# Editing a minibinder against a Kribbella protein

The target is a NADase-type glycan-binding domain-containing protein from Kribbella.

Target sequence: MDGVHKVQDQFAEPLQVRPTASKASGVAGKQEAQLAFDGARNTYWGAPRTGKTAKPVPWVTAGFRSPINLTAFTIYAGVAPETPKYVAGPRPAEIELTVITGGEPVIQRFTLKDVPAKQEFKLKVDDARAVQVAVVRTIAPTRSTLTAIAELEFFARR

Starting binder sequence: MREEIYEYFSQYDLEDLQGIFKSIKKLLKNQKKYMKEQGIENDEESQYTLFILQMMYSVLKELVEERKKEMQ

In silico complex, binder last:
């Protein structure tokens, strides 16, 4: 038994867990919430900002079929990262995660680097049932108001 | 590829082009720094990203100069 466990541990990596449910504060055109979670960085979730104040920030929520012990997430911020639309458009600069658990929710903010690349952030939240990602600040090179996230991926320990 | 990028950015006026130009300069700096920090300077995907950003920089620089000449 020890040899089998040792081999499995040797190949054990953090598990990517795909959400089974999603929703968003709003959707621009066909840029629906699930496009942030489909593993394709050439698709994106997008939402127009509401009103001039934009008091309610844009958010997208991922739900999991079973609770996970969340250890990391990755994000590709903005629209498709290699396109001129990415450079010209608003990009998330700061996000707030609200992780729903069986107990108190865990709320944490993350400051993104302004890069057209996947960024990984570590956290440790056991019994995670859903994750809301709110875009609380953007970099806006022009007067565009579209907010977008190309990809969000979640990782858990076994 | 360059022509498509040029056409896309041509939709913007000088004020917006200058904002985008500031954005691309920052993105280039940040991408180079990020690649070094992550040890991915030789990664094919990261190098392609850098190549595309450099092309966008070149196009935006050209467009900004063209718009400035049109105002003279």
């Amino acid at each position: 038994m020890d040899g089998v466990h040792k081999v499995q541990d040797q190949f054990a990596e953090p598990l990517q867990v795909r959400p089974t449910a999603s929703k968003a504060s709003g959707v621009a055109g066909k840029q629906e919430a699930q496009l942030a979670f489909d593993g394709a960085r050439n698709t994106y979730w997008g939402a127009p900002r509401t009103g001039k104040t934009a008091k309610p920030v844009p958010w997208v929520t991922a739900g999991f079929r079973s609770p996970i012990n969340l250890t990391a997430f990755t994000i590709y911020a903005g629209v498709a990262p290699e396109t001129p639309k990415y450079v010209a458009g608003p990009r998330p600069a700061e996000i707030e995660l609200t992780v729903i658990t069986g107990g108190e929710p865990v709320i944490q903010r993350f400051t993104l680097k302004d890069v057209p690349a996947k960024q990984e952030f570590k956290l440790k939240v056991d019994d995670a049932r859903a994750v809301q990602v709110a875009v609380v600040r953007t970099i806006a090179p022009t007067r565009s108001t579209l907010t977008a996230i190309a990809e969000l991926e979640f990782f858990a320990r076994r | 590829m360059r022509e498509e990028i040029y056409e896309y950015f041509s939709q913007y006026d000088l004020e917006d082009l200058q904002g985008i130009f500031k954005s691309i300069k920052k993105l280039l700096k940040n991408q180079k720094k990020y690649m070094k920090e992550q040890g991915i300077e030789n990664d094919e995907e990261s190098q392609y990203t850098l190549f595309i950003l450099q092309m966008m920089y070149s196009v935006l620089k050209e467009l900004v100069e063209e718009r400035k000449k049109e105002m003279q």

All structures and binding changes described here are computational predictions, not laboratory observations.

## Mutant 1

On binder helix 2, Asp16 and Glu37 form salt bridges with target Arg143 and Lys113 respectively, while Tyr34 lies against target Lys113, Val115 and Ala117. Do Asp16Thr, Tyr34Val and Glu37Arg leave binding intact?

No, predicted binding is severely impaired, and no reliable complex emerges. Losing two acidic partners and a ring probably contributes. The starting design remains the incumbent, the design on which edits are made.

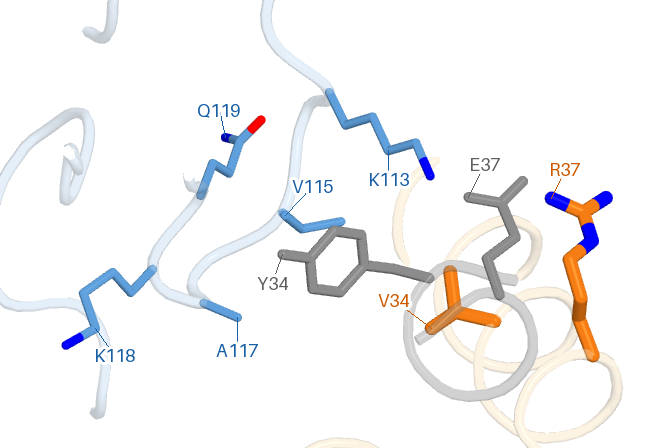
Tyr34Val and Glu37Arg (old side chains gray, new orange) near target Lys113, Val115 and Ala117 (blue). Each close-up shows one of several predicted models, with close polar atoms joined by dashes; the text follows the consensus of the predictions, so the two can differ.

## Mutant 2

The binder's Tyr8, on helix 1, touches target Pro84 and Lys85. On helix 3, Glu45 pairs with target Arg41 and Leu53 meets target Pro116. Is binding enhanced by Tyr8Met, Glu45Gln and Leu53Gln?

No, it is predicted to be greatly diminished. Met8 keeps both neighbours, but Gln45 loses the salt bridge and Gln53 only grazes the proline, suggesting a loosened helix 3.

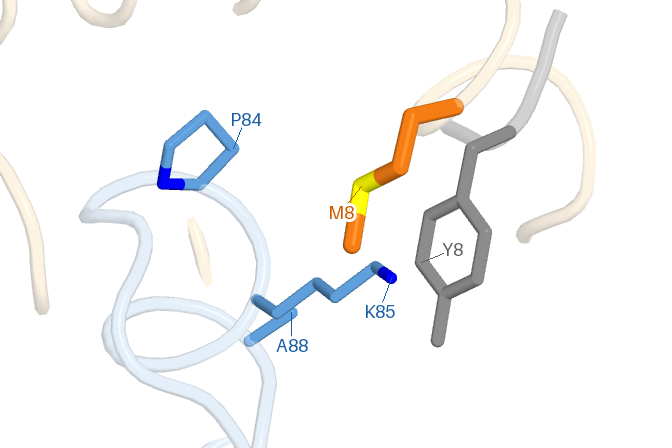
Tyr8Met beside target Pro84, Lys85 and Ala88.

## Mutant 3

Leu27, midway along binder helix 2, nestles among target Tyr86, Val87, Arg91 and Asp114. Does Leu27Pro make the association less stable?

Yes, the modelled association becomes far less stable, with no dependable binding position. Proline lacks the backbone NH that helices use for hydrogen bonding, so it probably distorts the helix while removing central packing.

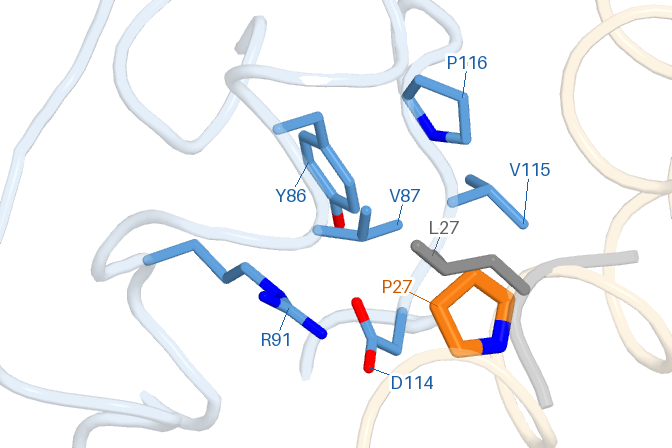
Leu27Pro among target Tyr86, Val87, Arg91 and Asp114.

## Mutant 4

Besides its ring contacts, binder Tyr34 hydrogen-bonds to the backbone of target Lys118. Does Tyr34Phe leave binding intact?

Yes, and predicted binding improves, making this mutant the incumbent. Phe34 loses the hydrogen bond but still covers target Lys113, Val115 and Ala117. Perhaps that bond does not repay the cost of stripping water from the hydroxyl.

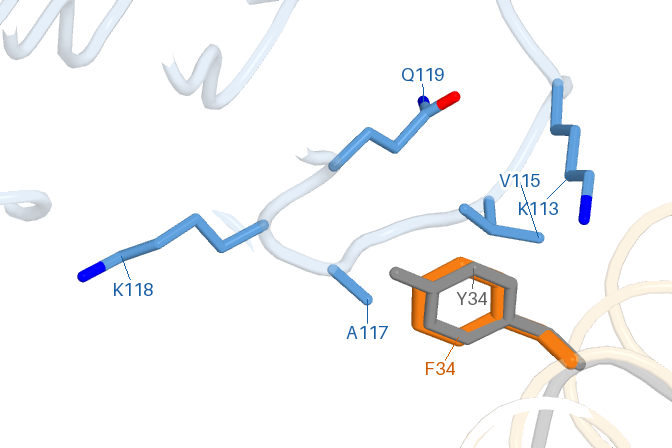
Tyr34Phe beside target Lys113, Val115, Ala117 and Lys118.

## Mutant 5

The binder's Phe9 (helix 1) rests on target Pro84, Glu15 (helix 2) skims target Arg143, and Glu45 pairs with target Arg41. Is binding enhanced by Phe9His, Glu15Leu and Glu45Asp?

No, computed binding is sharply diminished. His9 gains a hydrogen bond to the backbone of target Pro84 and Leu15 leans on target Arg143, but Asp45 loses its salt bridge. Aspartate may be too short, though its effect is not isolated.

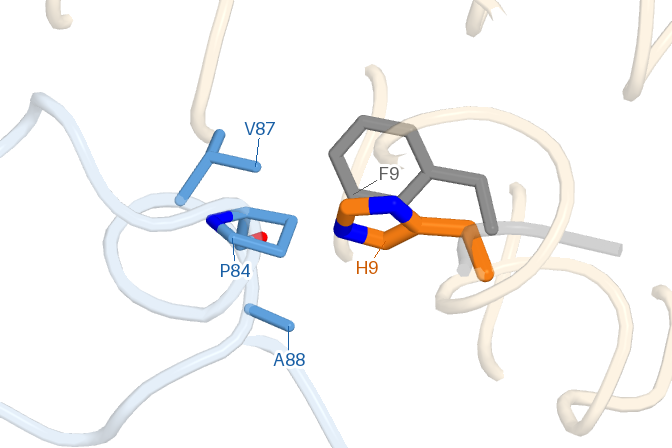
Phe9His near target Pro84, Val87 and Ala88.

## Mutant 6

Ser23, on binder helix 2, touches target Pro141 and hydrogen-bonds to the target's Arg91 and Val87 backbone. Does Ser23Tyr make the association less stable?

Yes, predicted stability falls steeply. Tyr23 reaches target Ile139 and Pro141 but makes neither hydrogen bond, and Leu27 parts from target Arg91. The rigid ring seems to disrupt the fit around that arginine.

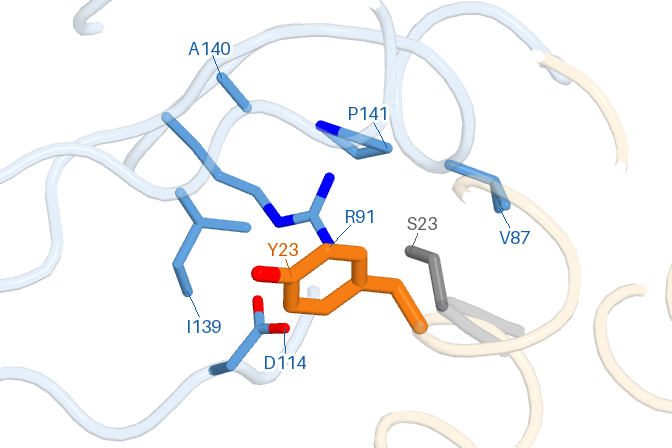
Ser23Tyr among target Val87, Arg91, Ile139 and Pro141.

## Mutant 7

Binder Tyr8 covers target Pro84 and Lys85, while Met56, on helix 3, touches target Thr83, Pro84 and Val87. Do Tyr8Glu and Met56His leave binding intact?

No, they badly impair modelled binding. Glu8 keeps only target Pro84, and His56 only target Val87. More polar side chains likely cover this largely nonpolar patch poorly.

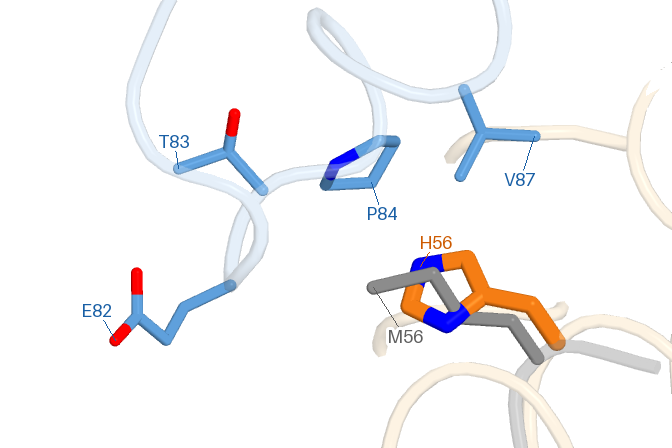
Met56His beside target Thr83, Pro84 and Val87.

## Mutant 8

The incumbent's Phe34 spans target Lys113, Val115 and Ala117. Is binding enhanced by Phe34Val?

No, it is diminished in the prediction. Val34 only brushes target Lys113 and Val115. Both side chains are hydrophobic, so the ring's reach and breadth appear to matter.

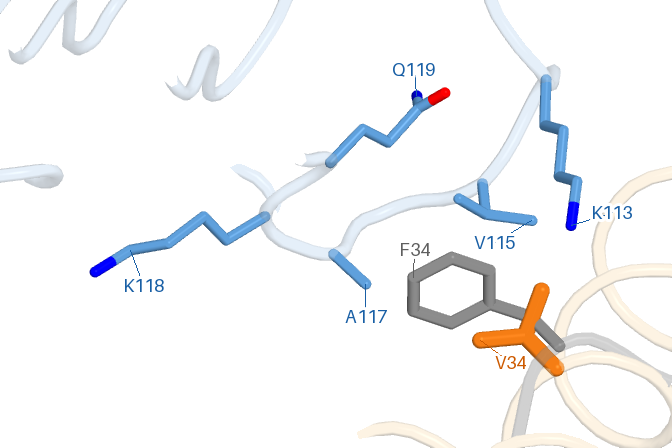
Phe34Val near target Lys113, Val115 and Ala117.

## Mutant 9

Binder Phe9 sits on target Pro84, while Lys26 (helix 2) and Ile52 (helix 3) hardly reach target Asp114 and Glu82 respectively. Do Phe9Tyr, Lys26Arg and Ile52Val make the association less stable?

No, the computed association becomes more stable, and all three edits join the incumbent. Tyr9 adds a hydrogen bond to the backbone of target Pro84, and Val52 settles against target Glu82. Arg26 forms a salt bridge with target Asp114, despite the nearby positive charge of target Arg91. Together these gains apparently outweigh Met56 losing touch with target Val87.

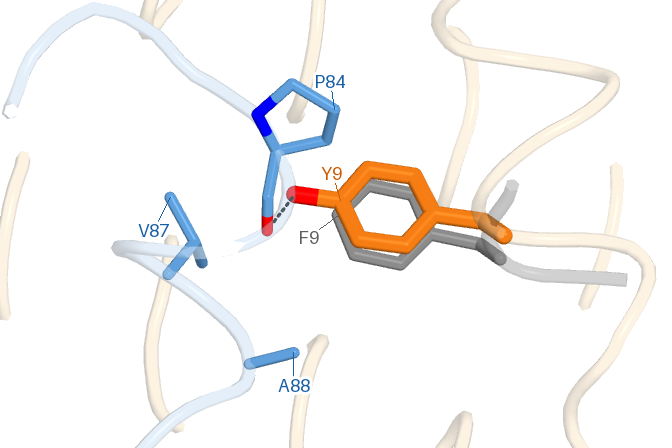
Phe9Tyr beside target Pro84, Val87 and Ala88.

## Mutant 10

On binder helix 2, Ser23 hydrogen-bonds to target Val87 and Arg91, Ile24 presses on that valine, and Leu28 has no lasting target contact. Do Ser23Gln, Ile24Ala and Leu28Val leave binding intact?

Yes, predicted binding is essentially untouched, and the incumbent stays. Gln23 keeps target Arg91 and Pro141 but loses the backbone bond, while Ala24 scarcely reaches target Val87. Those valine contacts may be dispensable, or the edits may offset one another.

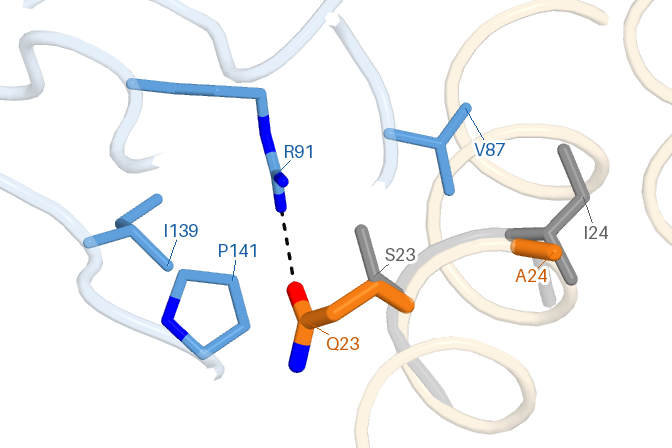
Ser23Gln and Ile24Ala near target Val87, Arg91 and Pro141.

## Mutant 11

Asp13, in a binder loop, has no steady target partner in the incumbent, while Ser23 bonds to target Val87 and Arg91. Is binding enhanced by Asp13Ser with Ser23Gln?

No, modelled binding is essentially unaltered, so neither is adopted. Ser13 also has no partner, and Gln23 again holds target Arg91. That bond may explain why flexible glutamine is tolerated where tyrosine is not.

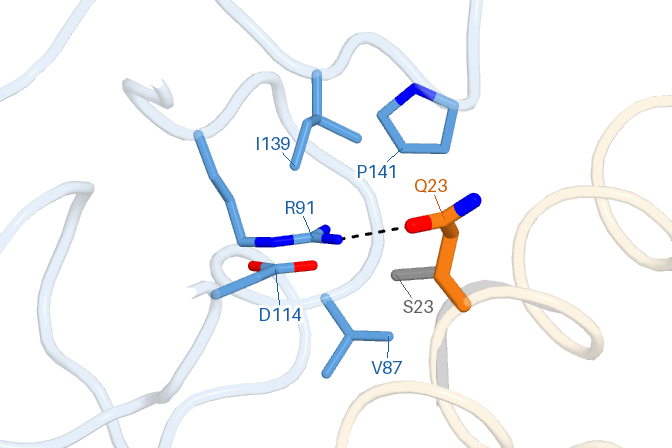
Ser23Gln among target Val87, Arg91 and Pro141.

## Mutant 12

Binder Tyr8 touches target Pro84 and Lys85, Leu27 sits among target Tyr86, Val87, Arg91 and Asp114, and Thr49 (helix 3) meets target Pro116. Do Tyr8Thr, Leu27Glu and Thr49Arg make the association less stable?

Yes, it is predicted to be far less stable, and the binder's placement becomes uncertain. Putting charges into packed sites is a plausible cause, as is losing the ring.

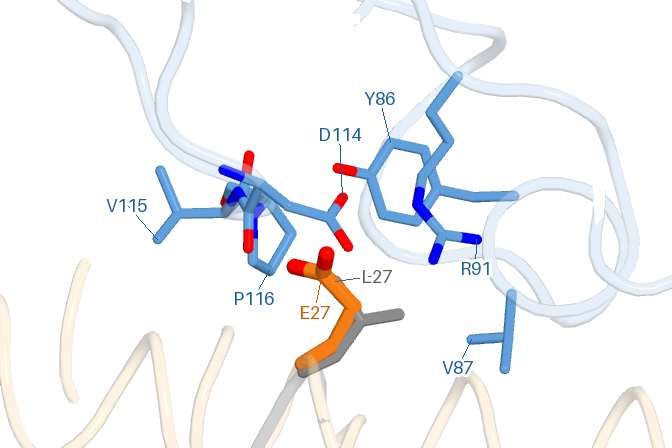
Leu27Glu, overlaid on the incumbent's pose, near target Tyr86, Val87, Arg91 and Asp114.

## Mutant 13

Binder Ile5 (helix 1) makes no consistent target contact, Ile20 (helix 2) touches target Val87, Ala88 and Thr142, and Val52 meets target Glu82. Do Ile5Leu, Ile20Trp and Val52Lys leave binding intact?

No, computed binding is heavily impaired, even though Leu5 reaches target Pro84 and Lys52 hydrogen-bonds to the backbone of target Glu82. Trp20 loses target Thr142, Tyr12 loses target Ala88, and Ser23 loses its backbone bond. Bulky tryptophan may be displacing its neighbours.

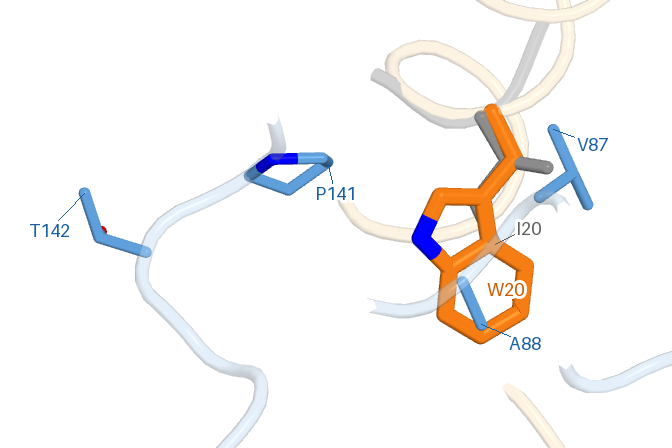
Ile20Trp beside target Val87, Ala88 and Thr142.

## Mutant 14

The incumbent's Ser23 still bonds to target Val87 and Arg91, with Ile24 against the valine. Is binding enhanced by Ser23Gln and Ile24Ala alone?

Yes, predicted binding is enhanced, and this mutant becomes the incumbent. Gln23 holds target Arg91 and Pro141, while Ala24 just skims target Val87, possibly easing crowding. Mutant 10 differs only by Leu28Val, which apparently cancels the gain for reasons the contacts do not reveal.

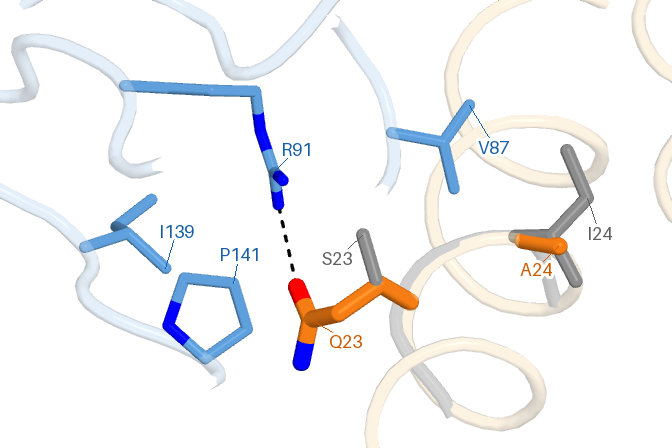
Ser23Gln and Ile24Ala beside target Val87, Arg91 and Pro141.

## Mutant 15

Binder Tyr8 lies across target Pro84 and Lys85. Does Tyr8Glu by itself make the association less stable?

Yes, modelled stability drops greatly. Glu8 touches both residues but forms no salt bridge with the lysine, while Tyr12 and Ile20 lose target Ala88 and Val87 respectively. Aromatic rings stack well on proline, which may be why every mutant replacing Tyr8 fares poorly.

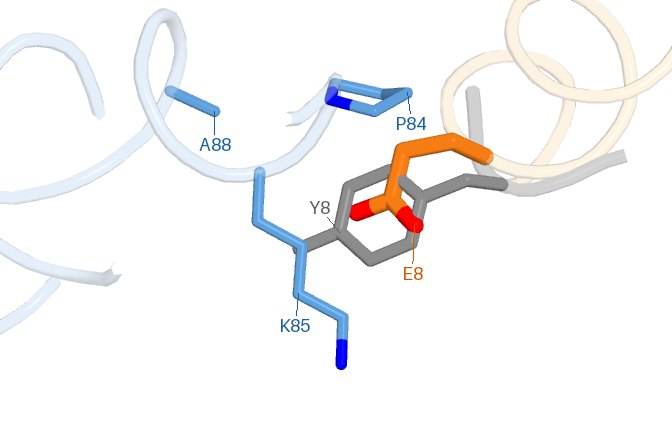
Tyr8Glu near target Pro84, Lys85 and Ala88.

## Mutant 16

Binder Arg26 pairs with target Asp114 but lies near the like-charged target Arg91. Is binding enhanced by Arg26Phe?

No, computed binding is diminished. Phe26 finds no stable contact, suggesting that the salt bridge is worth more than relief from repulsion.

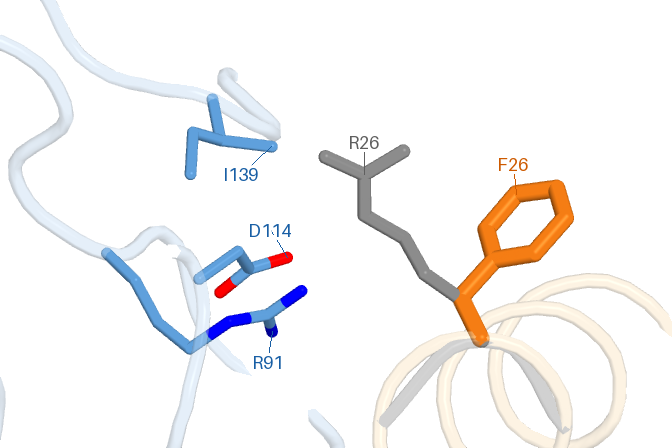
Arg26Phe near target Arg91, Asp114 and Ile139.

## Mutant 17

Binder Ala24 makes only glancing contact with target Val87. Does Ala24Val leave binding intact?

No, it impairs predicted binding. Val24 gains contact with target Val87, but Ile20 loses it, and Thr49 and Leu53 stop packing against target Glu82 and Pro116 respectively. The larger, branched side chain may push other contacts apart.

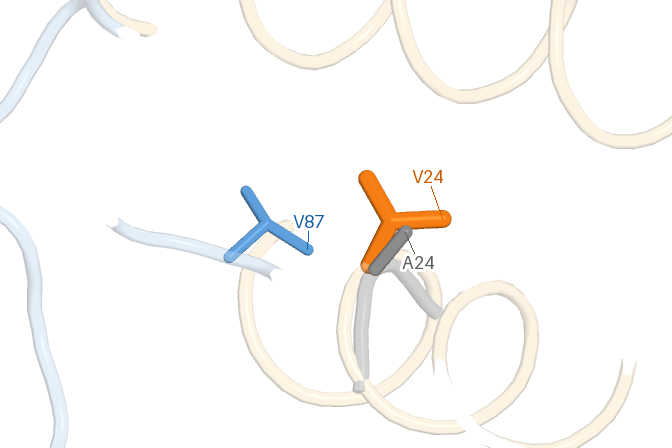
Ala24Val beside target Val87.

## Mutant 18

Binder Tyr8 covers target Pro84 and Lys85, Leu27 fits beside target Tyr86 and Val87, and Glu37 pairs with target Lys113. Do Tyr8Gln, Leu27Met and Glu37Tyr make the association less stable?

Yes, the predicted association is much less stable, with no trustworthy arrangement. Losing a ring and a salt bridge could explain this, so methionine cannot be judged separately.

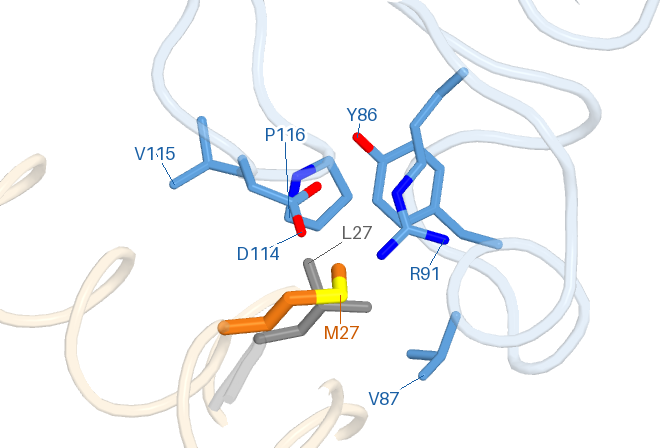
Leu27Met among target Tyr86, Val87, Arg91 and Asp114.

## What this target wants

The best design is mutant 14, which carries Phe9Tyr, Ser23Gln, Ile24Ala, Lys26Arg, Tyr34Phe and Ile52Val. Its interface is confidently modelled, and its predicted binding is far better than the starting design's.

Final binder sequence: MREEIYEYYSQYDLEDLQGIFKQAKRLLKNQKKFMKEQGIENDEESQYTLFVLQMMYSVLKELVEERKKEMQ

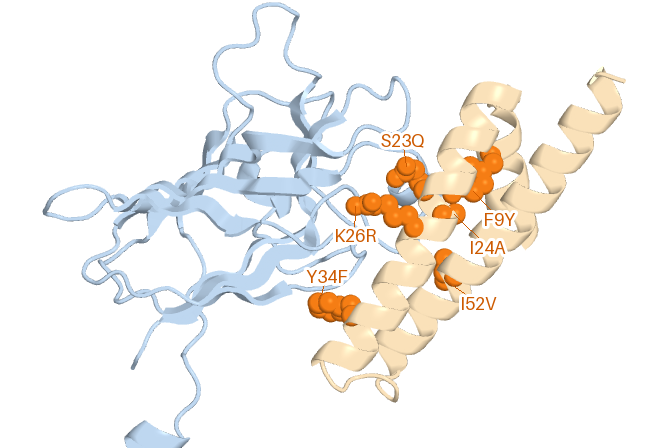
The final complex, with the target pale blue, the binder pale orange and side chains that differ from the start as orange spheres.

Against the target's Pro84–Ala88 helix, the predictions favor aromatic and nonpolar cover from binder Tyr8, Tyr9, Tyr12, Ile20, Leu27 and Met56, with a small alanine at position 24. Along the target's Lys113–Ala117 loop, they favor phenylalanine at binder position 34 over tyrosine or valine, and the best design keeps Thr49 and Leu53 on target Pro116.

Around this packing, the favored design matches polar partners: Gln23 with target Arg91, Arg26 and Asn30 with target Asp114, Glu37 with target Lys113, and Glu45 with target Arg41. Several of these positions change only in combination or not at all, so their individual worth is uncertain.

Single edits argue against glutamate at binder position 8, tyrosine at 23, valine at 24 or 34, phenylalanine at 26 and proline at 27. Combined edits also suggest avoiding extra bulk at 20, new charges in packed sites, and loss of the glutamates at 37 and 45.